The target is a YwqK family antitoxin from a Porphyromonas toxin-antitoxin system, possibly a single domain of it: MCLISFGEDRPSPTGVYESRYPDGTLRERCAYKDYKWEGLFERWHPNGQLSERCFYRGGLLDGLSEWWLDNGQISIRRTYKRGKLDGLYEEWYDNGQLKFRVECRCGRPHGLFQEWYDTGELKSSVMCNNGEIEKQWRQ

The starting binder is a nanobody, numbered sequentially along its chain: QVQLQESGGGLVQAGGSLRLSCAASGSVSEDSLMTWYRQAPGKQREWVATMSPFDRKSYASSVEGRFTLSRDNAKNTVYLQMNSLKPEDTAVYYCNLREERGDYWGQGTQVTVSS

Co-folded model of the target and the binder:
């Protein structure tokens, strides 16, 4: 578990803590409960745009986890439950097109797994069962 | 603390090949992304390729078909095999490791492709 406090990697008993870049711009904001990450975590690019937002419960990722490029475009979106991927996991190309989308359960692909080229054209579409590919369709 | 070390750059003639390595020291989570970027003189850094969870590999259209990612998990190393190199591939290549609450960069390795 990382240590975080005001501007330092140090865990705190309970509270909301921030750190800043040398020029004073907000870099990171995190919440703790009983020396564990709890609730919202946010990080910003040096230009002030949000770079990361995720949720913790009892020190584990639980809920959405999102990352953005420094121009505000979504780059990665993941859904976690008790520290494991559970729900939708998506990545985007820098041009804003969806790169892939995979349904997950208990940290493994389970459901539809689709990939696209950066043109937006479908590259592959398969069904996964507990990490194993069952069927593959191409268009 | 994670440190990244790129290697494998050099001078090569157009049409040639190089293999870059990005080795990580320390523990790397299963959910991390290992990405190659490049920056040519006077240009902004551009994305080249990403190794994502579930052995997912993605490439910029300018390099797809020519560059190939691979991984050696025992060594915490990701490789970029660069074939059919062109002068426009000349750049400093950087590797990046992105984890939840961690974003680490190597110092870069120069690739120069002569015509």
């Amino acid at each position: 578990m990382c240590l975080i406090s005001f501007g330092e990697d140090r865990p705190s008993p309970t509270g909301v803590y921030e750190s800043r870049y040398p020029d004073g711009t907000l870099r990171e904001r995190c919440a703790y409960k009983d020396y564990k990450w709890e609730g919202l975590f946010e990080r910003w690019h040096p230009n002030g745009q949000l770079s990361e937002r995720c949720f913790y419960r009892g020190g584990l990722l639980d809920g959405l986890s999102e990352w953005w490029l420094d121009n505000g475009q979504i780059s990665i979106r993941r859904t976690y439950k008790r520290g494991k991927l559970d729900g939708l996991y998506e990545e985007w190309y820098d041009n804003g097109q969806l790169k892939f989308r995979v349904e997950c359960r208990c940290g493994r692909p389970h459901g539809l797994f689709q990939e696209w080229y950066d043109t937006g054209e479908l590259k592959s579409s398969v069904m996964c069962n507990n990490g194993e590919i069952e069927k593959q369709w191409r268009q | 603390q994670v440190q990244l070390q790129e290697s494998g750059g050099g001078l090569v003639q157009a049409g040639g090949s190089l293999r870059l390595s990005c080795a990580a020291s320390g523990s790397v989570s299963e959910d991390s992304l290992m990405t190659w970027y490049r920056q040519a003189p006077g240009k902004q850094r551009e994305w080249v390729a990403t190794m994502s969870p579930f052995d997912r590999k993605s490439y910029a259209s300018s390099v797809e078909g020519r560059f190939t990612l691979s991984r050696d998990n025992a060594k915490n190393t990701v490789y970029l095999q660069m074939n059919s190199l062109k002068p426009e591939d000349t750049a400093v290549y950087y590797c990046n490791l992105r984890e939840e609450r961690g974003d680490y960069w190597g110092q870069g390795t120069q690739v120069t492709v002569s015509s």

Nothing here has been measured: all structures and outcomes are computed predictions.

The first variant combines T50V, P53L and R101F, and its predicted interaction loses a great deal of strength against the starting design, which remains the incumbent. The model cannot place it with confidence. In the original binder, T50 grazes target K99, P53 rests on target Y89, and R101 lies against target W37, F41 and Y56 while forming a salt bridge with E28. Phenylalanine cannot make that bridge, but the loss cannot be pinned on any one change.

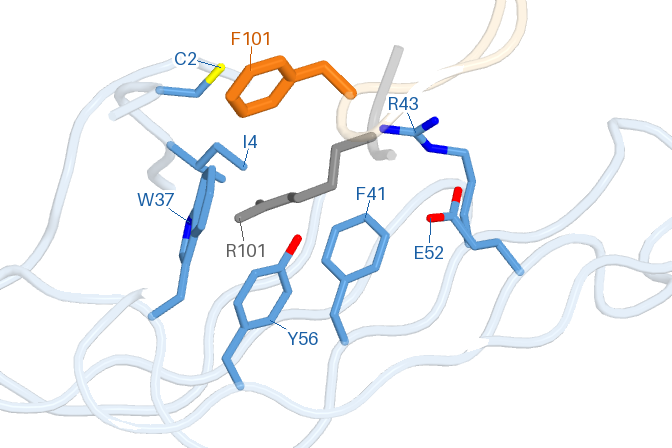
R101F, laid onto the earlier pose near target W37, F41 and Y56, with the old side chain gray, the new one orange and target residues blue. Here and below, any dashes link polar atoms that lie close in one sampled model; a bond that most other predictions lack is treated as absent in the text.

Next come S58T, E100P and R101G: a probable improvement, and the new incumbent. In the binder's CDR3, proline keeps the contact with target L61 and W67. It gives up the glutamate's bonds to target S65 and R78, but removes a negative charge from beside E52. Glycine likewise removes a positive charge near target R43, preserves the backbone hydrogen bonds to R43 and E52, and adds one to the backbone of M1. Binder T58 still leans on target K99. Relief of charge repulsion may outweigh the lost side-chain contacts.

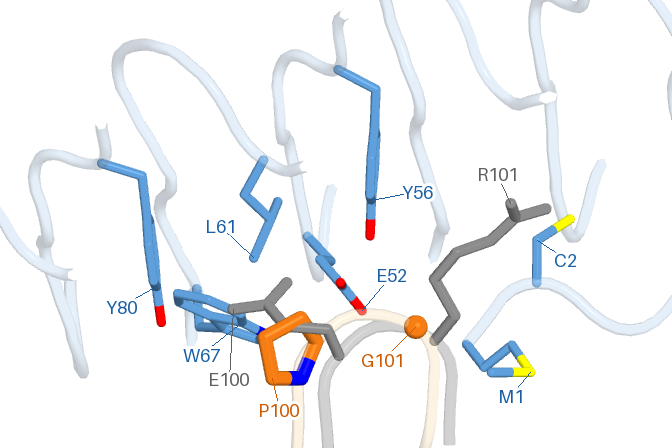
R101G and E100P among target M1, E52, Y56, L61 and W67.

When S52A and T58S are modeled, the stability of the complex is essentially unaffected, and the incumbent stays. Binder A52 cannot hydrogen-bond to target E91, while S58 regains a hydrogen bond to target K99. Binder R56 also switches its salt bridge from target E115 to E91 and bonds to Y89, which may compensate for the missing serine hydroxyl.

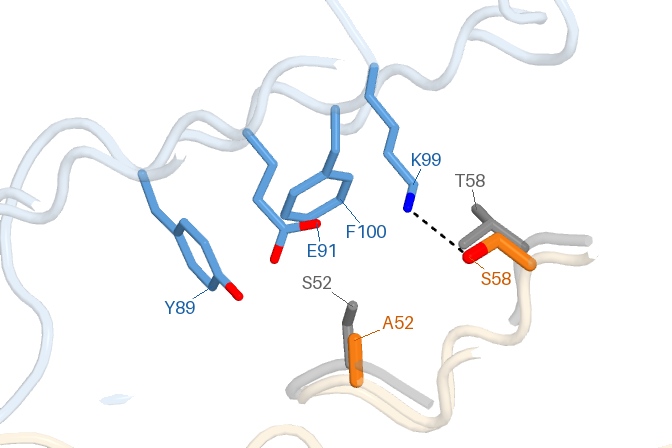
S52A and T58S beside target Y89, E91, K99 and F100.

With D31V, P100R and G102I introduced, the predicted complex is far weaker and has no reliable arrangement. Binder D31 normally hydrogen-bonds to target Y80, which a valine side chain cannot do. Arginine puts a long, charged chain where proline meets target L61 and W67, and isoleucine adds bulk where glycine skims target M1 and R43. Any of these could be responsible.

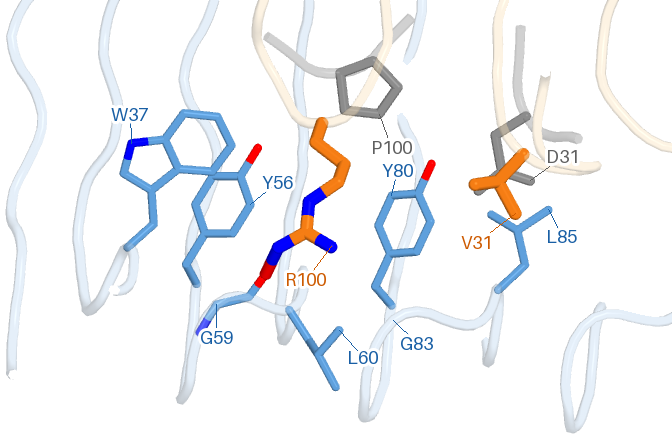
P100R and D31V with target W37, Y56, Y80 and L85.

The variant carrying D31S and G101S is predicted to lose strength against the incumbent. Binder S31 retains the backbone hydrogen bond to target R78 but no longer engages Y80. Binder S101 touches target W37 and F41 and bonds to Y56, yet loses the backbone link to M1. The new contacts apparently do not repay the lost ones.

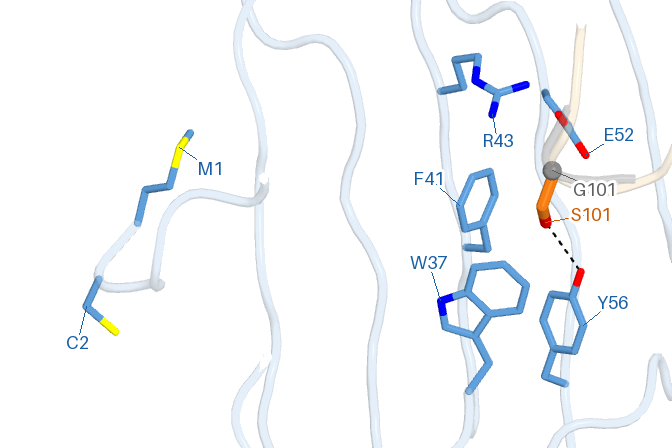
G101S near target M1, W37, F41 and Y56.

Pairing S52A with P100K is a probable impairment. Alanine again forfeits the hydrogen bond to target E91, and lysine reaches target Y56 and L61 but leaves W67. Since S52A was tolerated alongside T58S, suspicion falls on the lysine, a flexible replacement for a ring that fits against the target's tryptophan.

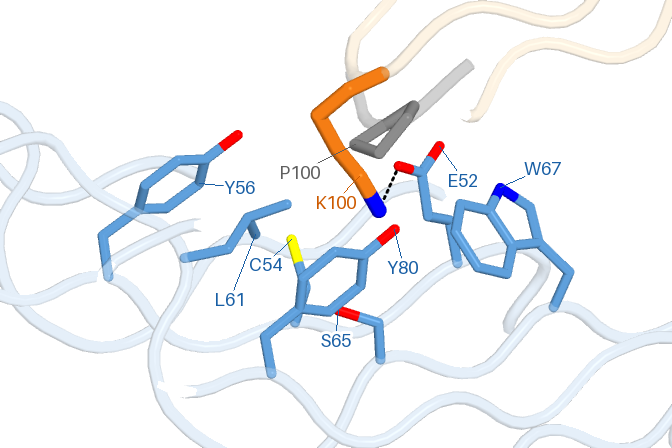
P100K among target Y56, L61 and W67.

When L33K, P53F and G101L are modeled, the complex is severely destabilized, and no dependable pose emerges. The changes bring a charge to the binder's nonpolar contact with target I76, a much larger ring to its contact with Y89, and a branched hydrophobic group near R43 and E52. Each is a plausible mismatch, though none is tested alone.

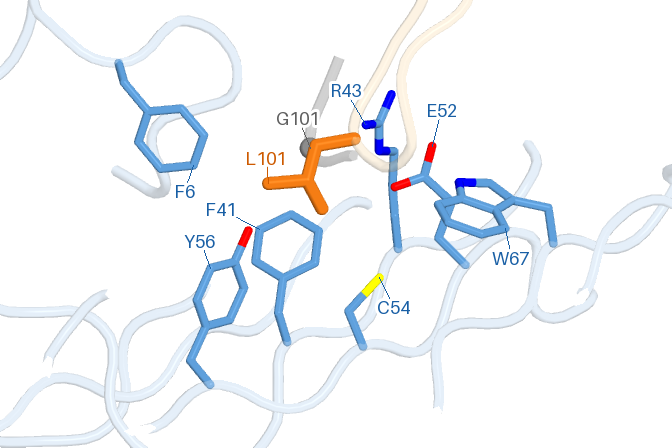
G101L near target F41, R43, E52 and Y56.

Introducing F54W and R98L makes the predicted complex tighter, and this variant becomes the incumbent. Tryptophan occupies the same largely nonpolar site as phenylalanine, formed by target L85, Y89, V102, C104, R108 and P109. Its indole NH adds a hydrogen bond to the backbone of target G107, something a phenyl ring cannot offer. Leucine preserves the contact with target W67 without arginine's charge. Both changes suit their surroundings and may share the credit.

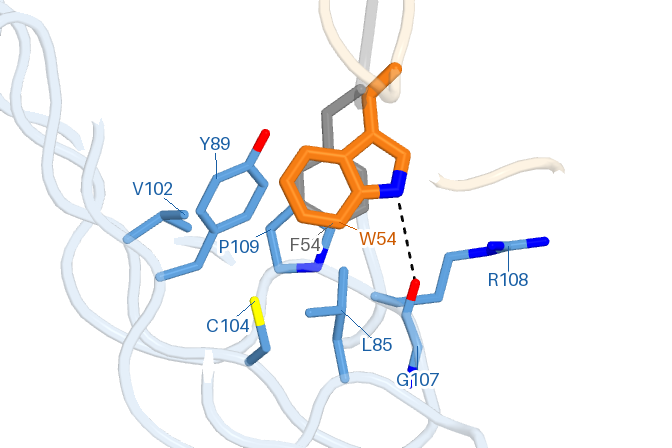
F54W among target L85, Y89, C104, G107 and P109.

With D55W, R56Y and E99R, the predicted interaction gains strength, and all three changes pass into the new incumbent. Binder D55 has no stable partner, whereas W55 lies against target R138. Binder Y56 trades the salt bridge with target E115 for a hydrogen bond and nestles among F100, F113 and W137. The neighboring binder W54 slips away from target V102 but now reaches E134 and W137. Binder R99, like the glutamate before it, only brushes target E52 and W67. The broader aromatic surface in CDR2 is the likeliest source of the gain.

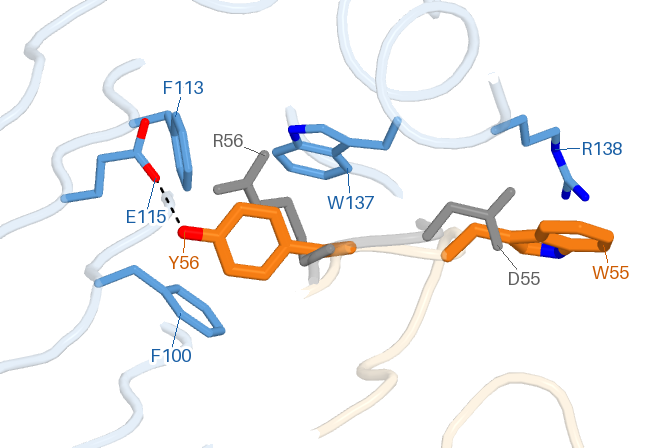
R56Y and D55W with target F100, F113, E115, W137 and R138.

D31S, T58P and G102S together are a probable impairment, and a large one, leaving the binder's position uncertain. Serine replaces the aspartate that bonds to target Y80. Proline removes the hydroxyl available to target K99 and may distort the binder's strand. Binder position 102 makes little contact, so any effect there could be on loop shape.

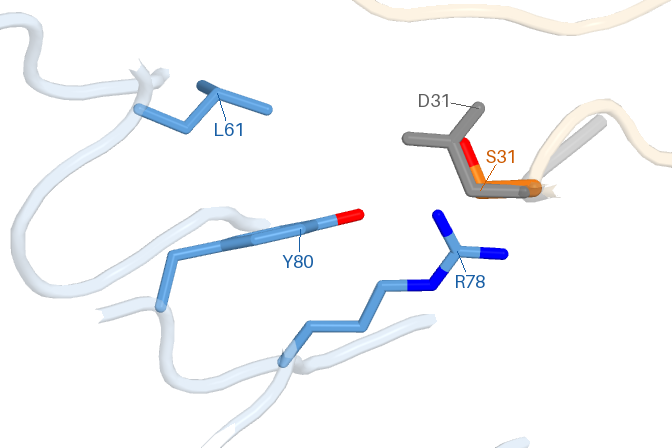
D31S, laid onto the earlier pose beside target L61, R78 and Y80.

When W55N, T58S and G101R are modeled, the complex is about as stable as before, so the incumbent is retained. Asparagine gives up target R138, while serine holds K99 just as threonine does. Arginine loses the link to target M1 but spreads over W37, F41 and Y56 and hydrogen-bonds to that tyrosine. Backbone bonds to target G107 and W137, from binder W54 and K57, also disappear. Gains and losses may cancel; evidently neither W55 nor G101 is indispensable to the binder.

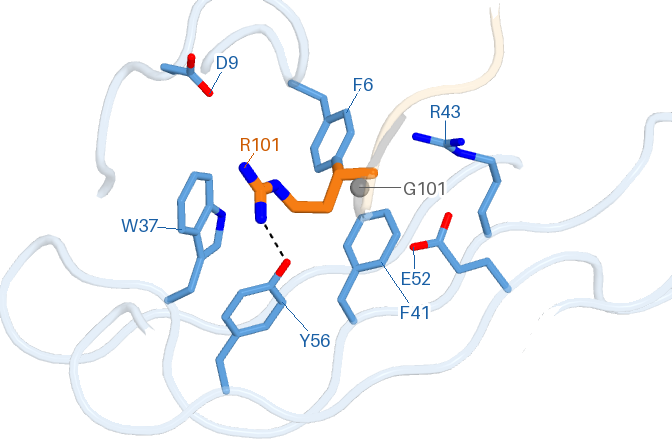
G101R among target W37, F41, R43, E52 and Y56.

Once D31I, Y56Q and G101D are introduced, the predicted complex is much weaker, with no trustworthy pose. Isoleucine cannot hydrogen-bond to target Y80, and glutamine lacks the ring that fits among target F100, F113 and W137. Aspartate would bring a negative charge close to target E52. Their separate costs are unknown.

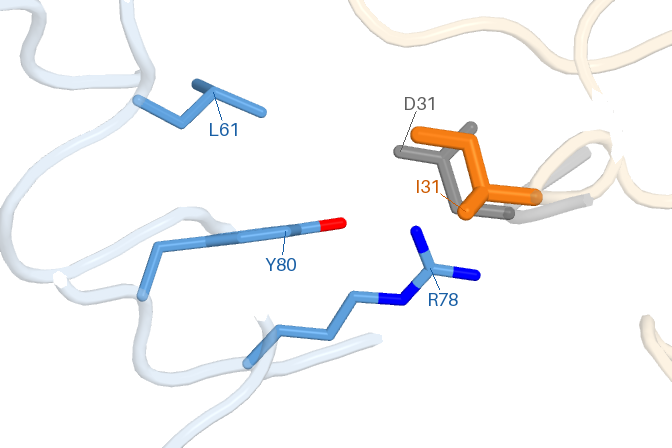
D31I, laid onto the earlier pose near target L61, R78 and Y80.

The interaction of the variant with W55D, R99E and P100E is predicted to lose much of its strength, and its geometry is unresolved. All three changes restore acidic residues of the starting binder, giving up the tryptophan against target R138 and the proline against L61 and W67. Repulsion from target E52 may contribute. Yet the starting design docks with these same residues, so their effect seems to depend on the rest of the binder.

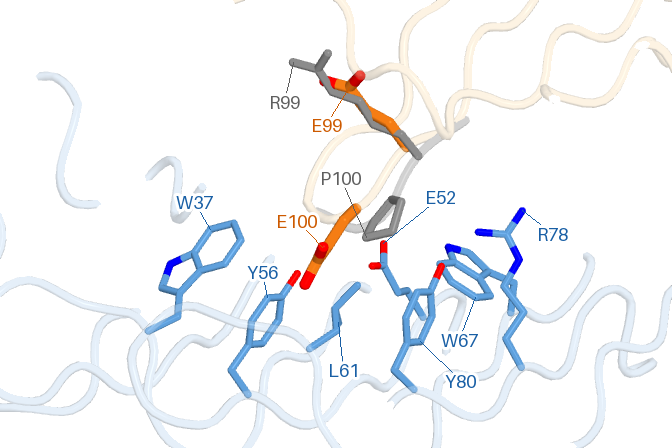
P100E and R99E, laid onto the earlier pose near target E52, L61, W67 and R78.

For D31S, W55F and L98F, the outcome is a probable impairment of large size. Both phenylalanines find partners: binder F55 meets target W137 and R138, and F98 meets target W67 and I76. The evident loss is again the hydrogen bond from binder position 31 to target Y80. That implicates D31S, although the contacts do not explain so steep a fall.

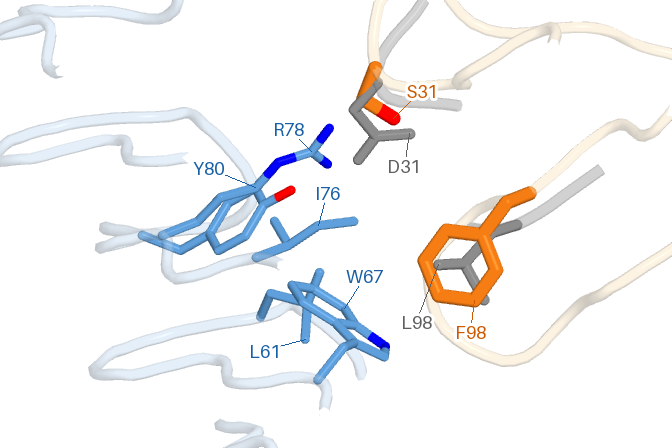
D31S and L98F with target L61, W67, I76, R78 and Y80.

When W54F and T58D are modeled, the complex is strongly destabilized and the binder shifts. Phenylalanine stays in the nonpolar site but loses the hydrogen bond to target G107 and the reach to E134 and W137. Aspartate forms a salt bridge with target K99, while binder W47 parts from target Y93 and K99, and binder W55 from target R138. The new ion pair seems poor compensation for a disturbed fit.

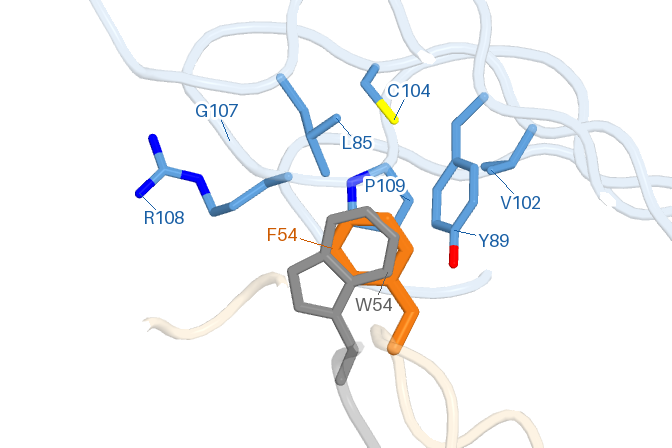
W54F among target L85, Y89, V102, G107 and P109.

With S52I, W55Q and G101K introduced, the predicted complex is weaker. Isoleucine exchanges the hydrogen bond to target E91 for contact with F100, which binder Y56 now loses, perhaps through crowding. Glutamine finds no lasting partner, and binder W54 withdraws from target E134 and W137. Lysine covers target W37, F41 and Y56 but lacks glycine's backbone bonds to M1 and R43. The cost may be spread over both loops.

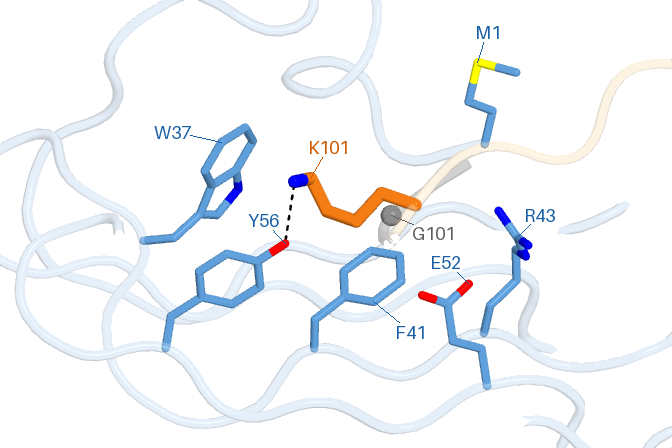
G101K near target M1, W37, F41, R43 and Y56.

The best design overall carries F54W, D55W, R56Y, S58T, R98L, E99R, E100P and R101G. Its interface is modeled with confidence, and it is predicted to bind far better than the start: QVQLQESGGGLVQAGGSLRLSCAASGSVSEDSLMTWYRQAPGKQREWVATMSPWWYKTYASSVEGRFTLSRDNAKNTVYLQMNSLKPEDTAVYYCNLLRPGGDYWGQGTQVTVSS

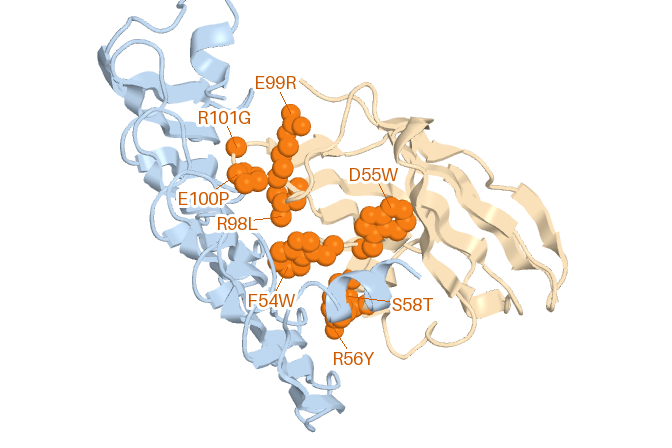
The whole final complex, with the target pale blue, the binder pale orange and side chains that differ from the start as orange spheres.

Against this target, the predictions favor an aromatic CDR2. Tryptophan at binder position 54 fills the site around target L85, Y89 and P109 and bonds to G107, while tyrosine at 56 joins target F100, F113 and W137 and bonds to E115. Tryptophan at binder 55 extends this surface but is replaceable. Small hydroxyl side chains suit binder 52 and 58, facing target E91 and K99, although alanine can be tolerated at 52.

In CDR3, the predictions favor compact nonpolar residues against target W67: leucine at 98 and proline at 100. Binder position 101 works through backbone bonds to target R43 and E52, with glycine or arginine both accommodated. In CDR1, they favor keeping D31 for its bond to target Y80, since every variant that replaces it fares worse, though always alongside other changes. Binder L33, W47 and P53 supply supporting contacts with target I76, Y93 and Y89.

With the same caution about grouped changes, the predictions argue against charge at binder 33 or 100, larger residues at 53, proline or aspartate at 58, bulky hydrophobic or acidic residues at 101, and replacing G102. Added contacts appear to be worth little when they cost the established fit.